Recognition of a CheX-like domain by a minibinder

A methionine, with its long, pliable, sulfur-containing side chain, projects from a β-strand of the target, a chemotaxis phosphatase CheX-like domain-containing protein from Campylobacterales. Here an 88-residue minibinder is mutated against this protein, and each trial is compared with the best design so far, called the reference. All structures and binding effects are computed, not measured.

Target sequence: MILDSLLLQARLFLEEDMEISILNSKQIDISSPQKLVLKNRTSMIGTGGTLNIMLVISFEKNILSKLVENFMEGEEIEDEELDEIEDSVSGEVLNTIVGLSLPTFPNRGKGITITPPISVNDASSIYKHKDSKIICATVQTEYGDIVISAVGSKDQIK

Starting binder: MIRLRTITVTVPFPDGLPLAVFLKYRKGKKEPFIQPPDLRPYPEGGRVRVEAEVPVDDDADEYEVEVVATDEDAARRALEAIKAALRR

This is the structural model for those sequences.
């Protein structure tokens, strides 16, 4: 399943590369809501070709701040640069997780194109429309929650 | 108290492709951005209709608009249509 693979890669990235603990890692629930409620900063990637879905990651402020700190280790960040750096880190995390998950996508990812990530701040939600489905999970870390989601047609989201 | 008007924009958009639209505005460079309530796209067979409530006058100093879709050309066209509607 697409979301299961994204969760696996997110867990490995957070625990292995960022040394961030995931609370209750064996009991992450997957849901299919009518709208996707977003956190503080959200990054999105679209797939095209043989799979046409939107992949979403949304971070609470504190966990994103911790990820920025880990990415920028030893570097000072000017206040006027912080917003752009948070966009870049949120997008890079999503890129990494999606890239590592591609082999588990239909046809092992062949024929699937990936857009560059787009990040938004302080957005509230994404609504499901009639012929689409949202699947999502919340990953609880010691620094806050991360939402990981896929949005697309019912035929393409399982 | 800001008075609001409803804008409605309908644009060609491929069936079955997911779409997210984000819109924020502010009335001054020192004011915080405000997100319109209940902004969402409604698919309409080969088109998408976007409805939003925005300020009634043109003294909003800045709008931030973003459209995310798997078809970059469709997203760009939708973005430009929304921007044009905001100027009206």
């Amino acid at each position: 399943m697409i979301l299961d693979s994204l969760l696996l890669q997110a867990r490995l990235f957070l625990e292995e590369d960022m040394e961030i603990s995931i609370l209750n890692s064996k009991q992450i629930d997957i849901s299919s809501p009518q709208k996707l409620v977003l956190k503080n900063r959200t990054s999105m990637i679209g797939t095209g070709g043989t799979l046409n879905i939107m992949l979403v990651i949304s971070f609470e402020k504190n966990i994103l701040s911790k990820l920025v700190e880990n990415f920028m280790e030893g570097e000072e960040i000017e206040d006027e640069e912080l917003d752009e750096i948070e966009d870049s880190v949120s997008g890079e995390v999503l890129n990494t997780i999606v890239g590592l998950s591609l082999p588990t996508f239909p046809n092992r990812g062949k024929g699937i194109t990936i857009t560059p990530p787009i990040s938004v701040n302080d957005a509230s939600s994404i609504y499901k429309h009639k012929d689409s489905k949202i699947i999502c999970a919340t990953v609880q870390t010691e620094y806050g929650d991360i939402v990981i989601s896929a949005v697309g047609s019912k035929d393409q989201i399982k | 108290m800001i008075r609001l008007r409803t804008i409605t924009v309908t644009v060609p958009f491929p069936d079955g492709l997911p779409l997210a639209v984000f819109l924020k505005y502010r009335k001054g460079k020192k004011e915080p951005f405000i997100q319109p309530p209940d902004l969402r796209p409604y698919p309409e067979g080969g088109r998408v209709r976007v409805e939003a409530e925005v300020p009634v006058d043109d003294d909003a100093d800045e709008y931030e608009v973003e459209v995310v879709a798997t078809d970059e050309d469709a997203a760009r066209r939708a973005l430009e249509a929304i921007k044009a509607a905001l100027r009206r």

The model cannot place the starting binder with confidence, so its residues have no assignable contacts. Trial 1, F22Q+P43R, makes an aromatic position in its second strand polar and puts a charge in a loop. The pair is predicted to be harmful. Placement stays uncertain, leaving no contacts to explain why.

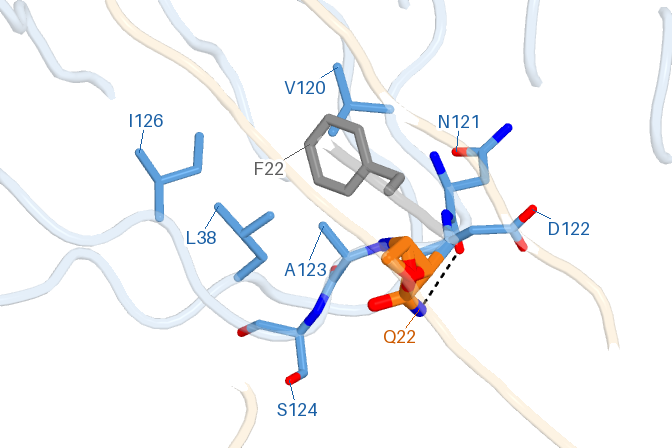
F22Q near target V120, A123 and I126, with the old side chain gray, the new one orange and target residues blue. Throughout, dashed lines are the polar contacts of just the one model drawn; a bond that most other predictions lack is treated as absent in the text.

Trial 2, Q35F+E66F, replaces polar residues in a loop and the fourth strand with aromatic rings. By the model, this variant is less likely to bind. The added hydrophobic surface yields no defined complex.

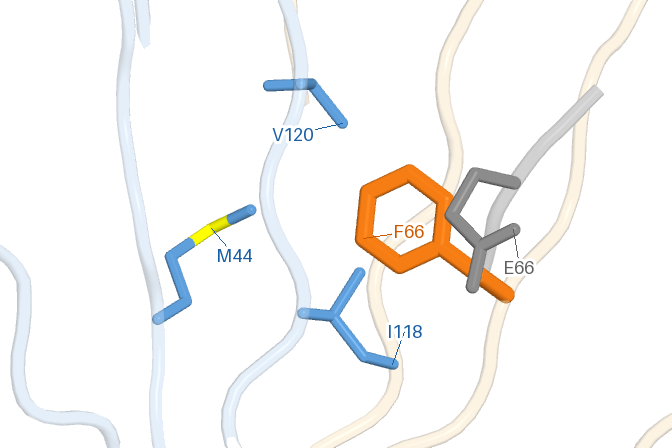
E66F with target M44, I118 and V120.

Trial 3, L19K, exchanges a loop leucine for a positively charged side chain. The mutation is predicted to be damaging, and the binding geometry remains unresolved.

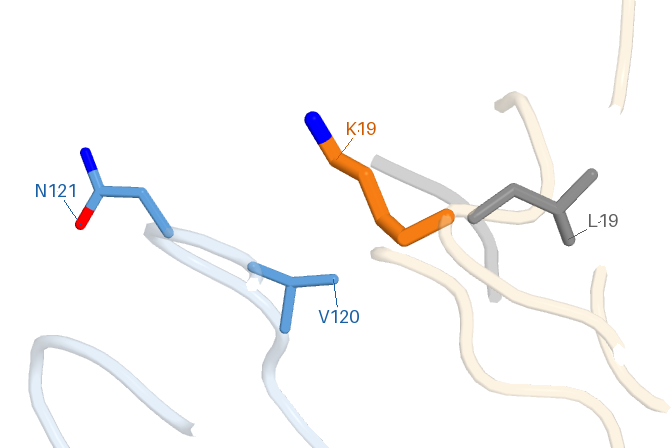
L19K near target V120 and N121, with the old binder laid onto the new pose.

Trial 4, V68R, puts a long, charged residue in the fourth strand. It is predicted to be tolerated, without advantage, so the reference stands. With neither design reliably placed, this says little about what the position needs at an interface.

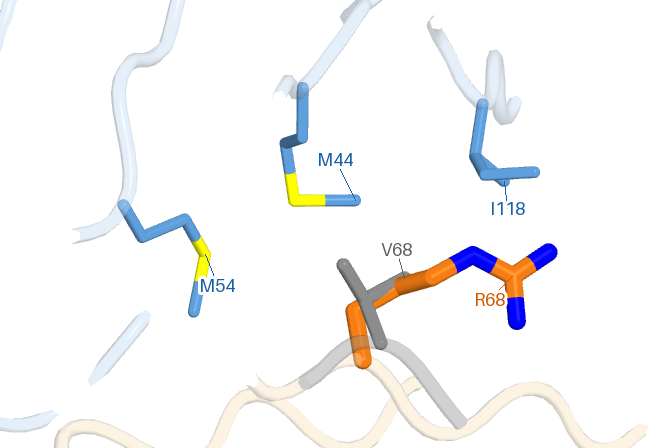
V68R with target M44, M54 and I118.

Trial 5, L17K+V68E, gives the same strand position a negative charge and a loop position a positive one. The combination is predicted to be harmful. No dependable arrangement emerges, and the two effects cannot be separated.

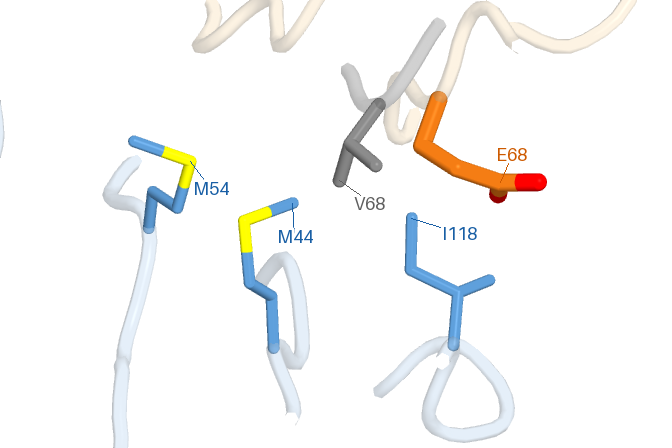
V68E with target M44, M54 and I118.

Trial 6, L19I+D38L, alters the branching of one loop residue and removes the charge of another. The model finds the variant less likely to bind and still cannot settle its position.

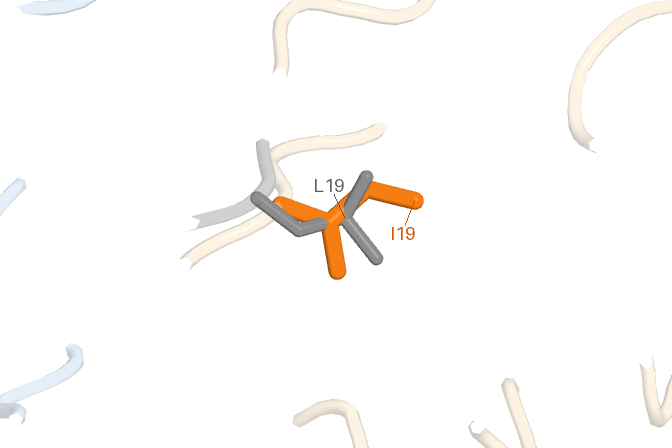
L19I, with the old binder laid onto the new pose and no target residue close enough to draw.

Trial 7, A74V, enlarges a small side chain in the binder's first helix. It is predicted to be highly advantageous and becomes the reference. The binder now has a defined placement, yet V74 makes no consistent contact with the target. The benefit is presumably indirect, perhaps through tighter internal packing that steadies the binding face.

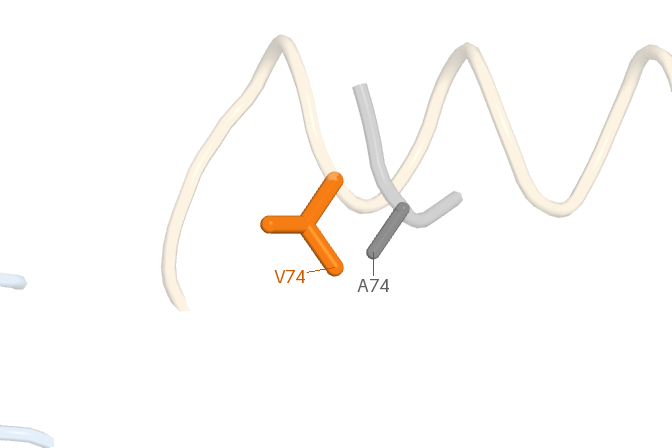
A74V, with no target residue close enough to draw.

Trial 8, V56L+V68F, enlarges two valines. Loop residue V56 has no regular target partner, while V68 rests against target M44, M54 and I118. The pair is predicted to be severely damaging. L56 stays out of steady contact, and F68 keeps the valine's partners while adding target I45 and G46. Binder Q35 gains a hydrogen bond to the target's S124 backbone, and binder T70 shifts from target N52 to G46. Meanwhile, binder L17 loses its backbone hydrogen bond to target H129, and binder P18 leaves target G152. The ring may wedge the surfaces out of register, although V56L could share the blame.

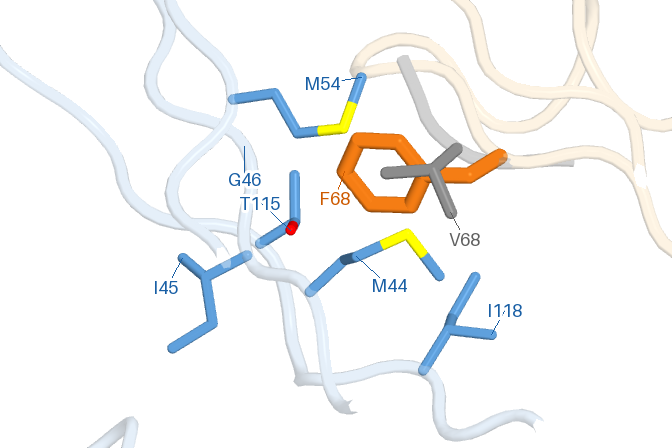
V68F with target M44, I45, G46, M54 and I118.

Trial 9, R40I+E66F, makes two charged residues hydrophobic. R40, in a loop, lies against target Y127, and E66 against target I118 and V120. By the model, the variant is far less likely to bind. Its placement becomes uncertain, so nothing shows that the ring exploits its nonpolar neighbors.

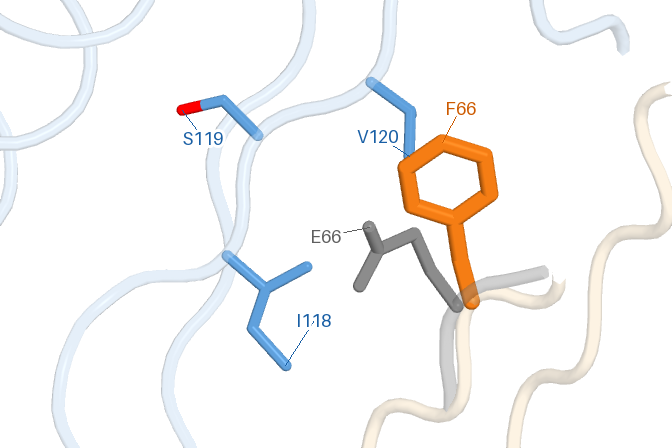
E66F with target I118, S119 and V120, the variant laid onto the earlier design's pose.

Trial 10, R40V, changes only the arginine that meets target Y127. This is predicted to be very harmful, and the defined complex again disappears. Arginine can lay its long chain and flat guanidinium group along an aromatic ring, which a short, branched residue probably cannot match. The same loss could account for trial 9.

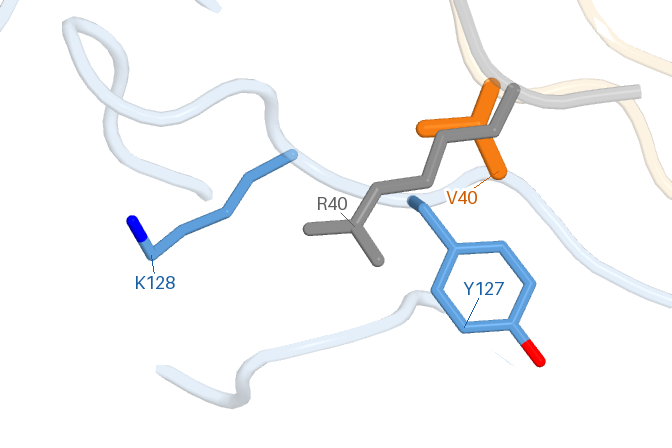
R40V with target Y127 and K128.

Trial 11, P43R, replaces a loop proline that touches target H129. The prediction is strongly damaging. R43 still meets the histidine, and binder P41 now presses on it too, but the bond from binder L17 to that histidine and the contact of binder P18 with target G152 are lost. A larger, more flexible residue may rearrange this edge of the interface.

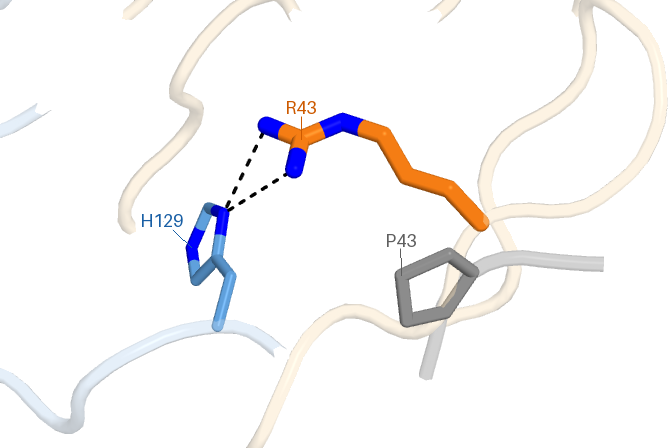
P43R with target H129.

Trial 12, P18T, alters a loop proline nestled among target I53, M54, V151 and G152. Binding becomes much less likely, by the model, and no reliable placement remains. Threonine probably lacks both the nonpolar fit and the backbone restraint of the ring.

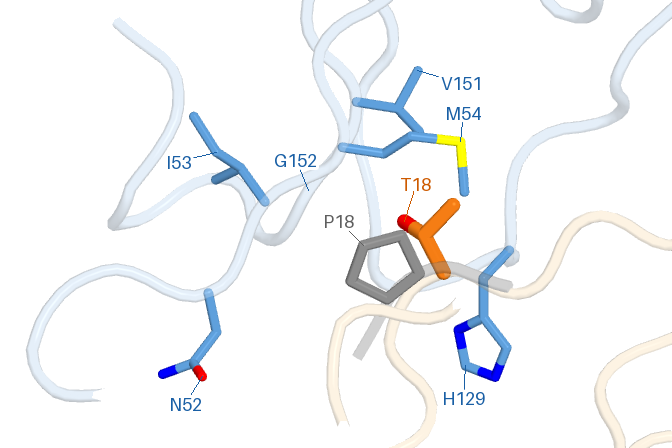
P18T with target I53, M54, V151 and G152.

Trial 13, Q35E+V68A, changes the loop glutamine beside target A123 and trims the valine on target M44, M54 and I118. The pair is predicted to be helpful and joins A74V in the reference. E35 hydrogen-bonds to both the backbone and the side chain of target S124, while A68 keeps the methionines and gives up the isoleucine. Binder F22 loses contact with target L38, and binder D38 loses its hydrogen bond to target S124. A carboxylate is a good acceptor for serine's amide and hydroxyl, and alanine may let the strands settle closer, but neither mutation can be credited alone.

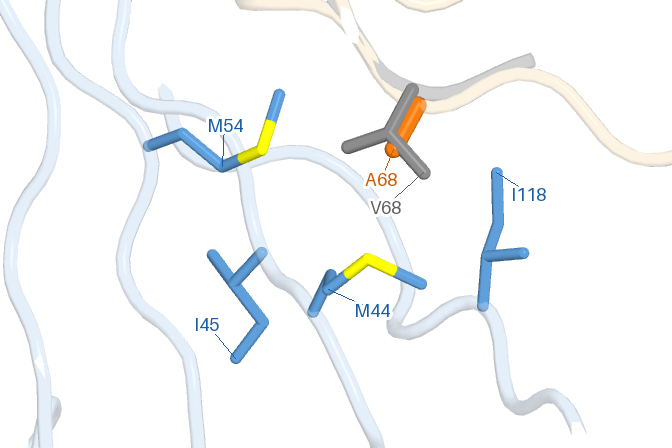
V68A with target M44, M54 and I118.

Trial 14, Y42P, replaces a loop tyrosine that has no lasting target contact. The change is predicted to be very harmful, and the model no longer places the binder confidently. Direct contacts offer no explanation. Proline may distort the loop carrying binder R40 and P43, or the tyrosine may support it from within.

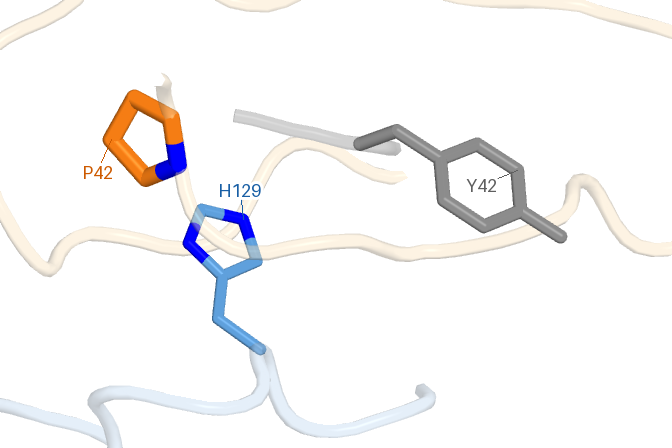
Y42P near target H129, the variant laid onto the earlier design's pose.

Trial 15, P41V, changes the adjacent proline, which only grazes target H129. The model makes this variant far less likely to bind. V41 reaches target Y127, K128 and H129, and binder E35 adds packing against target S124, but binder D38 loses its hydrogen bond to target Y127 and binder R40 leaves that ring. The new contacts apparently do not repay the disturbance around the tyrosine.

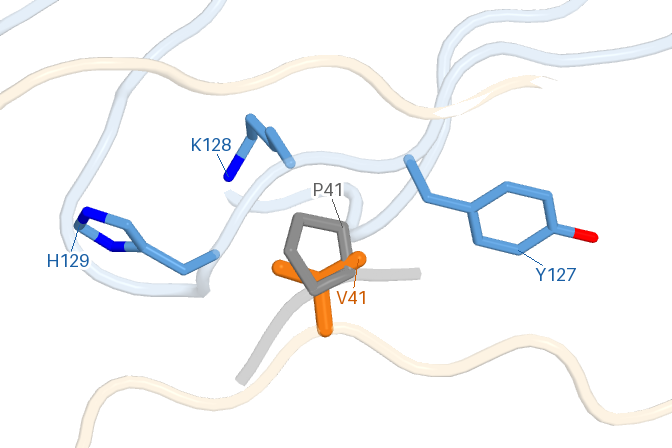
P41V with target Y127, K128 and H129.

The best design is that of trial 13, Q35E+V68A+A74V. By the model it is far more likely to bind than the start, and its interface is predicted with confidence.

Final binder: MIRLRTITVTVPFPDGLPLAVFLKYRKGKKEPFIEPPDLRPYPEGGRVRVEAEVPVDDDADEYEVEVAATDEDVARRALEAIKAALRR

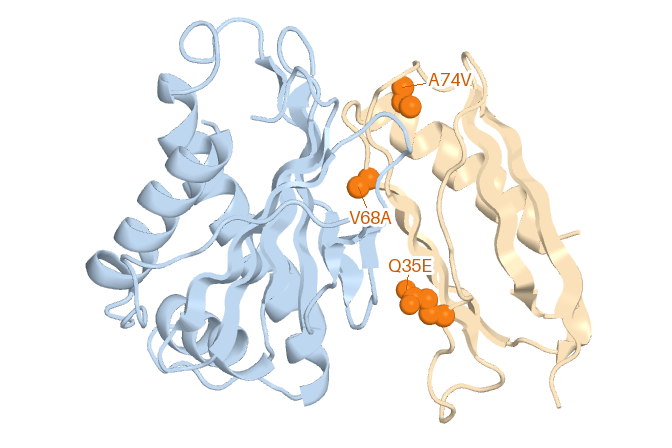
The final complex, with the target pale blue, the binder pale orange and side chains that differ from the start as orange spheres.

The predictions favor a binder that covers the target's hydrophobic strands with mostly compact, nonpolar side chains. Binder P18 fits against target I53, M54 and V151, binder A20 against target M54 and I126, and binder A68 against target M44 and M54. The larger ring of binder F22 spans target M44, V120, A123 and I126, while binder E66 lies along target I118 and V120.

Around this center, the predictions favor polar partners: binder K24 for the backbone of target N121, binder E35 for target S124, and binder D38 with the long R40 for target Y127. Binder P43 meets target H129, and valine at binder position 74 appears to support the interface indirectly. The changes to avoid are shortening binder R40, replacing the binder's prolines at 18, 41 and 43, putting proline at 42 and, less certainly, placing an aromatic ring at 68. On this surface, added contacts are predicted to be a poor trade when they displace the existing ones at target Y127 or H129.